# Side-chain replacements in a minibinder against a GNAT family N-acetyltransferase

Target, a GNAT family N-acetyltransferase: MEVRVTSDPQVFEQTVFPFLQQDPVLHTIIMSNVHERANGTARAESEPSYYVSVHDPDVVGVAMRTPGRGVYLGALRDALAEPIADAYADVLPELTGVAGDRPAAHRFAARWVERRGGNLTETRGTRLHKLIDFTPLSADGGTPRPMNADEVDLVAAWGKDGFAEELSSGHHEWAGGRLADGTMWMWEVDGEAVSMVGYHLPLFGVCRVGPVYTPPEHRRHGYAGALTSHVSAMILADGNQACLYTDLANPTSNKIYYEAGYRPVADFVDVEFST

Starting minibinder: SNGHSDEEVEAAAEEIEKMFDKAKKILEEMEEAGEVDEEAFEEAFKLTIEMFFLLDKYPALPPALLERVRELARRLLRFKGYSDDGGDDPWASQ

In silico complex, binder last:
């Protein structure tokens, strides 16, 4: 078993993407972050990313660490967590946390604390869902349509209301990007936009669905479900797979996704390190 | 028609080409300088939104023109530092 470390996203992509592409839904977070840095579409960063692969003799596990974030293990066999933690301890002067499958994340965290001291706290959980049993959903009236250019301010405001965290680039720029990609859809009732559902352009045959937002005054009419179902149908019609993440702390939309045909496939946790 | 003459559609296409050339020049100047000029960025960003408004209003405009405007807008936003972040940001899905 050999552990390799590189800061070159192009080298890492060439080395590990055949392994990751065996399940592009499961590995969508690592693949998207590596690909955008390898092809020059990521924003400029003042620090390198560090990528780790484990070989036995072929690739059996991967991890990444991008600036401003903890280590991301994703779906990692927990037996590989300690070798990866050791590799990162050799190149990182400090680390704020780790994210991945709960067994792997905690084994990584325990090894890190053994070597570097400190405490650990599990802070956040997410669930990956894959569209498996597509079922169209309907609402009490209305129709889906793409976002219009005159709706950039509205979409930005809904994004600000709906996101738990501030966007680094600003909500207007984010809304402009969704408009430019043609990947934000609206549910319209009597000429009024009442819900929005976005998705991301496909990466290796996978589209991630999100955000899903309905302002409070328009909730409980089935709009979000119908629009999610419509976007999901478009993704499938183009020959792509659809997936989405939910927050384990706020499972309020899980019923809608399950009814549309999404099924849970993995849970992930964040573990923070403190001194 | 949908209330739009061939002359109106052609005038909109000409206006889009003018805005496109202006926004592209602003972007290329920032790329050559290697830094974001916030005022120049805001001008170019506003131009891309106005182009999309005309594309919404005149559906008879060529799909190829829409794709050219989308590509320029993506270049501009990426230069500013925006990414379609599907990475380690799980809250972006919900």
């Amino acid at each position: 078993m050999e552990v390799r470390v590189t800061s070159d996203p192009q080298v890492f992509e060439q080395t590990v993407f055949p392994f990751l592409q065996q399940d592009p839904v499961l590995h969508t977070i690592i693949m998207s972050n590596v690909h955008e840095r390898a092809n020059g579409t990521a924003r400029a960063e003042s620090e390198p990313s560090y990528y780790v692969s484990v070989h036995d003799p072929d690739v059996v596990g991967v991890a990444m660490r991008t600036p401003g974030r903890g280590v991301y293990l994703g779906a990692l066999r927990d037996a590989l967590a300690e070798p990866i933690a050791d590799a990162y301890a050799d190149v990182l002067p400090e680390l704020t946390g780790v994210a991945g499958d709960r067994p792997a994340a905690h084994r990584f965290a325990a090894r890190w604390v053994e070597r570097r001291g400190g405490n650990l706290t599990e802070t956040r959980g997410t669930r990956l869902h894959k569209l498996i049993d597509f079922t169209p959903l309907s609402a009490d009236g209305g129709t889906p349509r793409p976002m219009n250019a005159d709706e950039v301010d509205l979409v930005a405001a809904w994004g600000k209301d709906g996101f738990a965290e501030e966007l680094s680039s600003g909500h207007h720029e984010w809304a402009g990007g969704r408009l430019a990609d043609g990947t934000m859809w609206m549910w319209e009732v009597d000429g009024e936009a009442v819900s929005m559902v976005g998705y991301h352009l496909p990466l290796f045959g996978v589209c991630r669905v999100g955000p899903v937002y309905t302002p409070p005054e328009h909730r409980r009419h089935g709009y979000a479900g119908a629009l999610t179902s419509h976007v999901s149908a478009m993704i499938l019609a183009d020959g792509n797979q659809a997936c989405l993440y939910t927050d384990l702390a706020n499972p309020t939309s899980n019923k809608i996704y399950y009814e549309a045909g999404y099924r849970p496939v993995a849970d992930f946790v964040d573990v923070e390190f403190s001194t | 028609s949908n209330g739009h003459s061939d002359e109106e559609v052609e005038a909109a296409a000409e206006e889009i080409e003018k805005m496109f050339d202006k926004a592209k020049k602003i972007l290329e100047e920032m790329e050559e300088a290697g830094e974001v000029d916030e005022e120049a960025f805001e001008e170019a960003f506003k131009l891309t939104i106005e182009m999309f408004f005309l594309l919404d209003k005149y559906p008879a405009l060529p799909p190829a023109l829409l794709e050219r405007v989308r590509e320029l807008a993506r270049r501009l936003l990426r230069f500013k530092g925006y990414s379609d972040d599907g990475g380690d940001d799980p809250w972006a899905s919900q």

All structures and outcomes here were computed, and none was measured in a laboratory.

## 1. Phe52 to Val, Pro90 to Leu

This design was predicted to bind far worse than the starting binder, which remained the reference. Phe52, on binder helix 2, had rested against target Leu179 and Ala180, while Pro90, in the C-terminal loop, had no consistent partner. Valine may have been too short, but the variant could not be placed reliably.

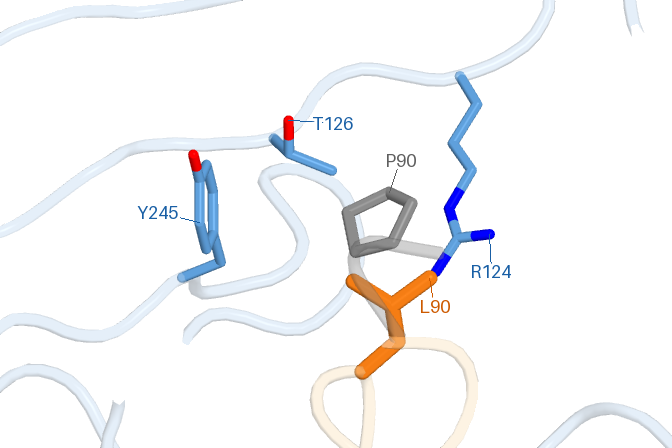
Pro90 to Leu, overlaid on the earlier pose near target Arg124, Thr126 and Tyr245, with the old side chain gray, the new one orange and target residues blue. Dashes in these pictures mark polar contacts in a single prediction; a bond that most other predictions lack is treated as absent in the text.

## 2. Glu42 to Arg, Arg70 to Ala

The calculation disfavored this pair. Glu42, on helix 2, had sat near the like-charged target Glu173, and Arg70, on helix 3, had contacted target Ala180 and hydrogen-bonded to its backbone. Losing that bond may have outweighed any charge relief, though there was no dependable pose to check.

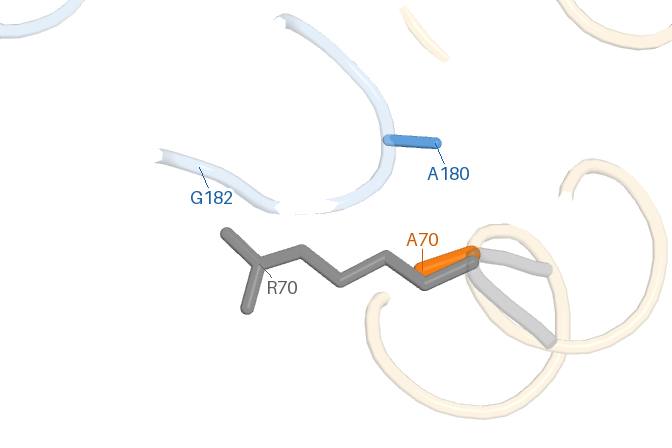
Arg70 to Ala beside target Ala180 and Gly182.

## 3. Phe41 to Met, Phe45 to Asn

The modelled interaction got much weaker. Both helix 2 rings had lain on target Glu173, with Phe45 also covering His172 and Gly176. Glycine leaves a helix surface open to a flat ring, which asparagine would probably replace poorly, but the variant's position was uncertain.

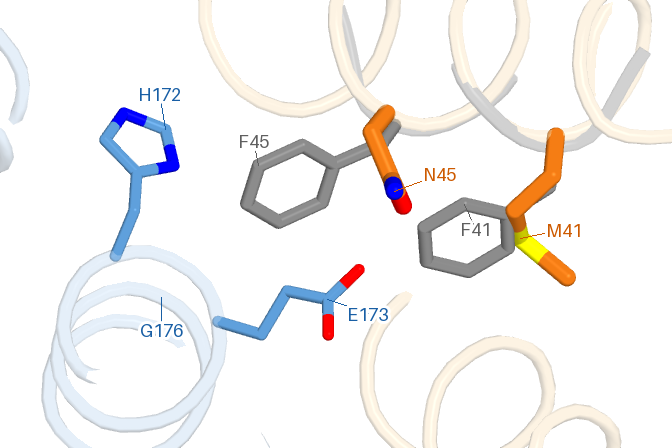
Phe41 to Met and Phe45 to Asn near target His172, Glu173 and Gly176.

## 4. Asp84 to Pro, Gly86 to Lys

This design was predicted to bind far better and became the reference. In the loop, Asp84 had hydrogen-bonded to target His200, which proline only grazed. Lys86 replaced a glycine's glancing contacts with a positive charge near target Arg43 and Arg69.

Neither change looked helpful locally, but the binder shifted, and its Asp85 and Asp88 gained salt bridges to target Arg208 and Arg178, respectively. Proline may have helped by restricting the loop's shape, although neither replacement was tested alone.

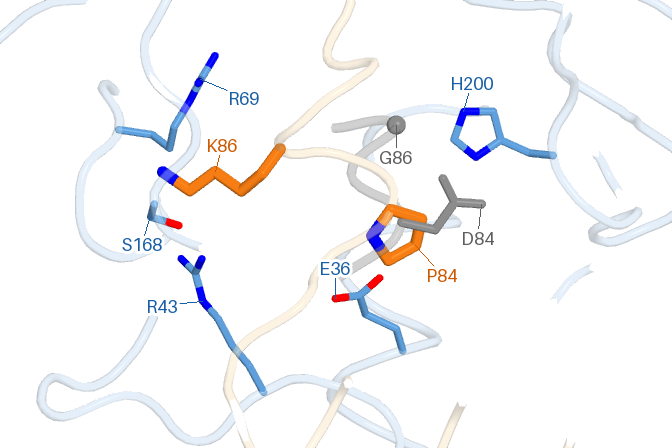
Asp84 to Pro and Gly86 to Lys near target Glu36, Arg43, Arg69 and His200, with the old binder overlaid on the new pose.

## 5. Lys80 to Glu, Trp91 to Arg

These replacements were strongly disfavored by the calculation. Position 80, on helix 3, lost its salt bridge to target Glu173. The loop's Trp91 had nestled among target Ile29, Arg69, Tyr72, Ala99 and Asp270, whereas arginine faced Arg69. Both replacements brought like charges together, so either could have hurt.

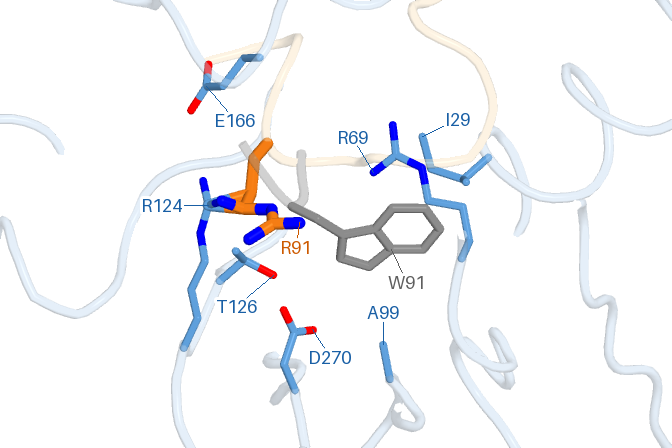
Trp91 to Arg among target Ile29, Arg69, Ala99 and Asp270.

## 6. Pro90 to Trp

Predicted binding was essentially unchanged, and proline stayed. Pro90 had touched target Tyr245, while tryptophan found no lasting partner. The binder moved and its Asp88 lost bonds to target Arg178 and His200, suggesting that this loop arrangement was dispensable.

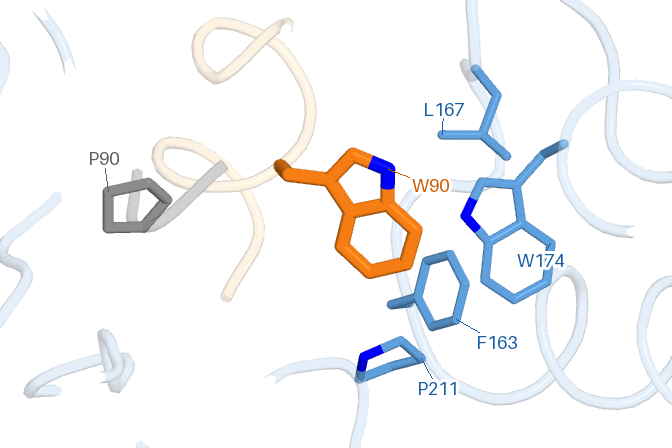
Pro90 to Trp with target Phe163, Leu167, Trp174 and Pro211, the old binder overlaid on the new pose.

## 7. Arg74 to Leu, Lys86 to Gly

The modelled interaction got much stronger, and both replacements entered the reference. On helix 3, Arg74 had bonded to target Asp181 and the Ala180 backbone; leucine lay against both residues instead. Restoring Gly86 removed a positive charge near target Arg43 and Arg69 and brought a backbone hydrogen bond to Ser168.

In the shifted pose, binder Tyr82 also bonded to the backbone of target Gly177 and Arg178. Charge relief and better seating could each have contributed.

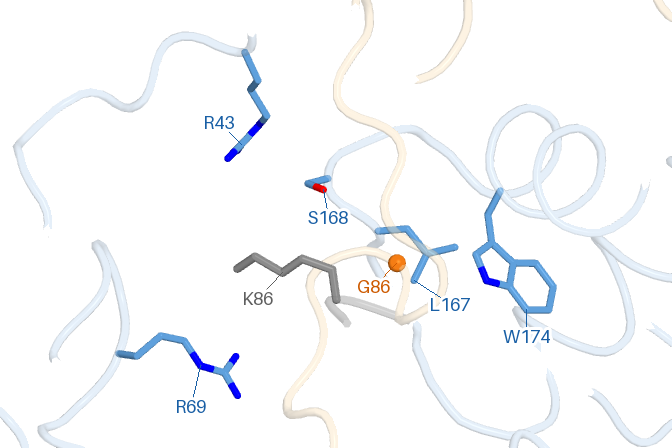
Lys86 to Gly near target Arg43, Arg69 and Ser168.

## 8. Leu77 to Arg, Asp85 to Trp

This design was expected to be a far weaker binder. Leu77, on helix 3, had leaned on target Glu173, which arginine scarcely reached. Trp85 exchanged a salt bridge with target Arg208 for packing against His35, Glu36, Leu201 and Leu203. The pose moved too, leaving the blame hard to divide.

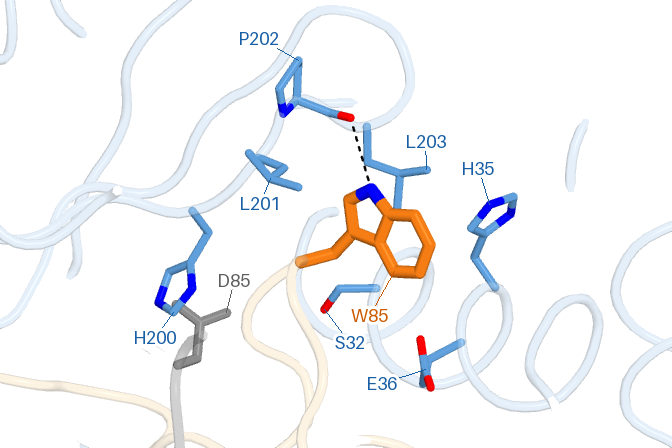
Asp85 to Trp near target His35, Glu36, Leu201 and Leu203, with the old binder superposed on the new pose.

## 9. Asp85 to Tyr

The calculation favored this replacement, which joined the reference. Tyrosine gave up the bridge to target Arg208 to lie against Ser32, His35, Glu36, Leu201, Pro202 and Leu203, a partly nonpolar patch that plausibly suited a ring. As the pose adjusted, binder Ile49 met target Val152.

Tryptophan had reached much the same patch in design 8, which cast suspicion on Arg77 there without clearing the larger ring.

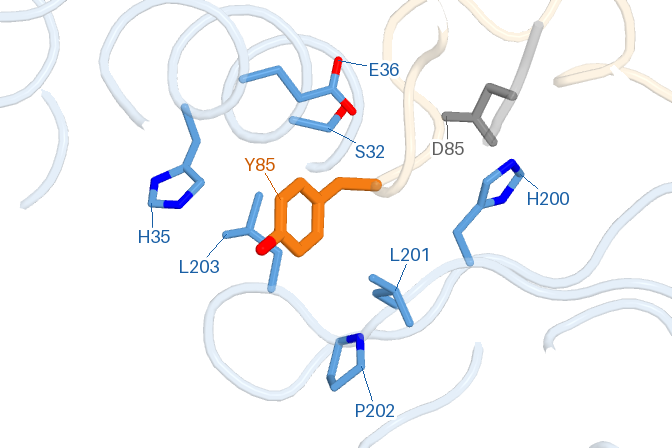
Asp85 to Tyr near target Ser32, His35, Glu36 and Leu201 through Leu203, with the old binder superposed on the new pose.

## 10. Phe41 to Lys

This design was predicted to bind far worse. Lysine formed a salt bridge with target Glu173, where phenylalanine had simply packed. The ring was apparently worth more than the charge pair, perhaps because pairing charges requires stripping water from them.

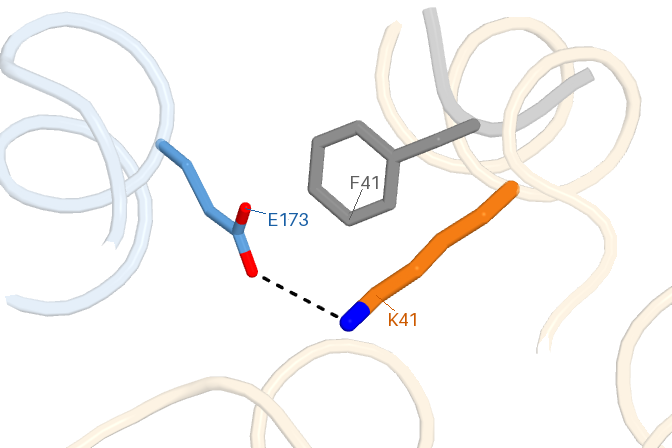
Phe41 to Lys beside target Glu173.

## 11. Asp88 to Glu

The calculation showed no real preference, so aspartate remained. Asp88 had formed salt bridges with target Arg37 and Arg43, and glutamate paired with Arg37 and Arg69. This arginine cluster seemed to accommodate either length of acid.

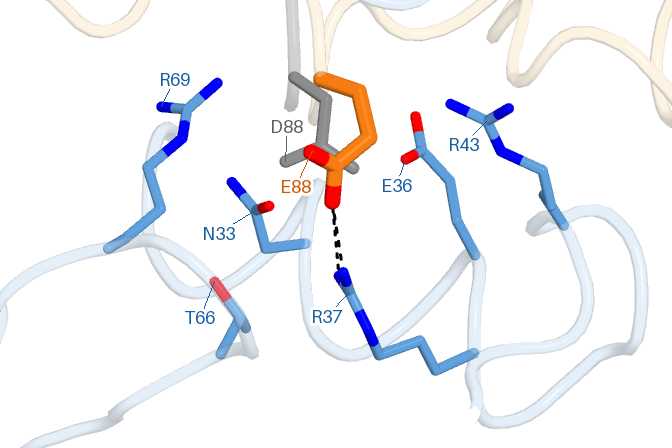
Asp88 to Glu among target Arg37, Arg43 and Arg69.

## 12. Ile49 to Glu, Tyr82 to Phe

The modelled interaction weakened. On helix 2, glutamate largely lost isoleucine's nonpolar contact with target Val152. Phe82 kept tyrosine's packing against target Trp174, Gly177, Arg178 and Asp181 but, lacking the hydroxyl, lost hydrogen bonds to the last three. Either loss could have accounted for the decline.

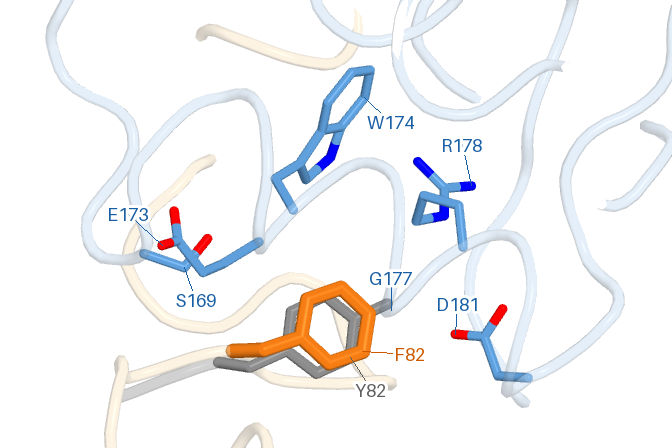
Tyr82 to Phe near target Trp174, Gly177, Arg178 and Asp181.

## 13. Tyr85 to Asp, Pro90 to Lys

Expected binding stayed about level, and the reference was kept. Aspartate surrendered the tyrosine's broad contacts. In the shifted pose, position 90 left target Leu167, and lysine contacted Tyr72 and formed a salt bridge with Asp270. Given design 9, Lys90 may have offset the lost ring.

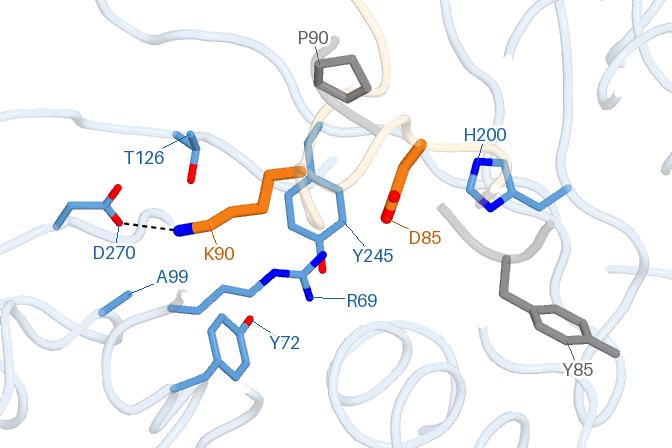
Tyr85 to Asp and Pro90 to Lys with target Tyr72, His200 and Asp270, the old binder overlaid on the new pose.

## 14. Tyr85 to Ser, Gly87 to Phe

This pair was predicted to bind worse. Ser85 hydrogen-bonded to target Glu36 but lost the ring's packing. Gly87 had bonded through its backbone to target Asn33 and Glu36, whereas phenylalanine leaned on Asn33 and made a backbone bond to Arg69. Binder Tyr82 also lost its bonds to the target backbone, so a displaced loop may have added to the cost.

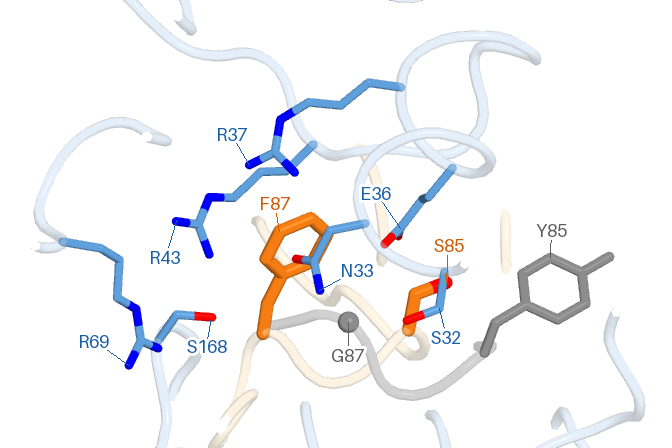
Tyr85 to Ser and Gly87 to Phe near target Asn33, Glu36 and Arg69.

## 15. Glu42 to Asp, Lys80 to Ser

The modelled interaction hardly changed, and neither replacement was kept. Position 42 still held an acid near target Glu173. Ser80 lost the salt bridge to that residue but stayed in contact, and its backbone bonded to target Arg43. The bridge therefore appeared replaceable.

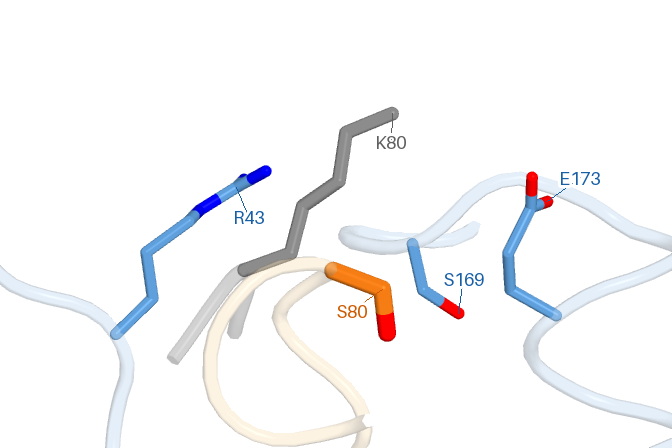
Lys80 to Ser near target Arg43, Ser169 and Glu173.

## 16. Asp56 to Phe, Tyr85 to Leu

This design was disfavored by the calculation. On helix 2, position 56 traded a hydrogen bond to the backbone of target Ala149 for contact with Leu179. Leu85 kept most of tyrosine's partners but missed target Pro202. Either the lost bond or the reduced coverage might have been responsible.

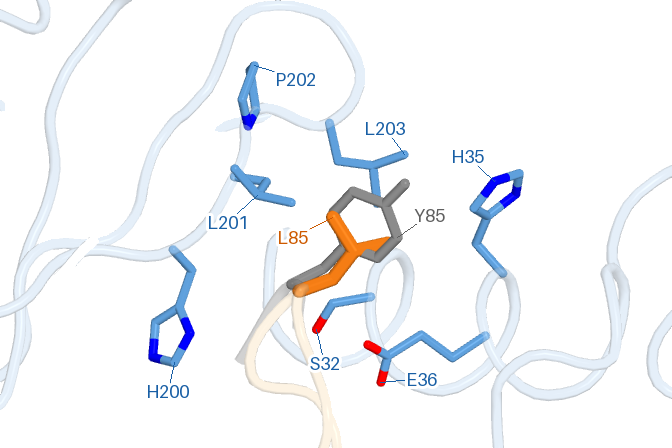
Tyr85 to Leu near target His35, Glu36 and Leu201 through Leu203.

## What the predictions favor

Design 9 was the best overall and was predicted to bind far better than the start. It carried Arg74 to Leu, Asp84 to Pro and Asp85 to Tyr, with glycine restored at position 86.

Final minibinder: SNGHSDEEVEAAAEEIEKMFDKAKKILEEMEEAGEVDEEAFEEAFKLTIEMFFLLDKYPALPPALLERVRELALRLLRFKGYSPYGGDDPWASQ

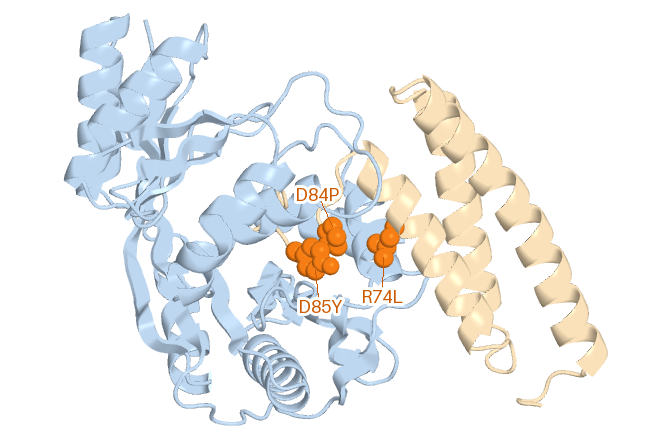
The final complex, with the target pale blue, the binder pale orange and side chains that differ from the start as orange spheres.

The predictions favor a largely nonpolar binder face against the target helix spanning His172 to Asp181: rings at 41, 45 and 52, and leucines at 74 and 77. Only Phe41 was tested alone, so support for the others comes from paired replacements. The same caution applies to the binder's Ile49 and to its Asp56 and Arg70, which hydrogen-bond to the target backbone.

In the binder loop, they favor tyrosine at 85 between target His35 and Leu203. With less direct support, they favor a hydrogen-bonding tyrosine at 82, proline at 84 and glycines at 86 and 87. Either acid serves at 88, position 90 tolerates variety, and the salt bridge from 80 appears optional.

They argue against shrinking the helical rings, putting positive charges beside target Arg43 and Arg69, or exchanging nonpolar packing on target Glu173 for a charged side chain, even one that forms a salt bridge.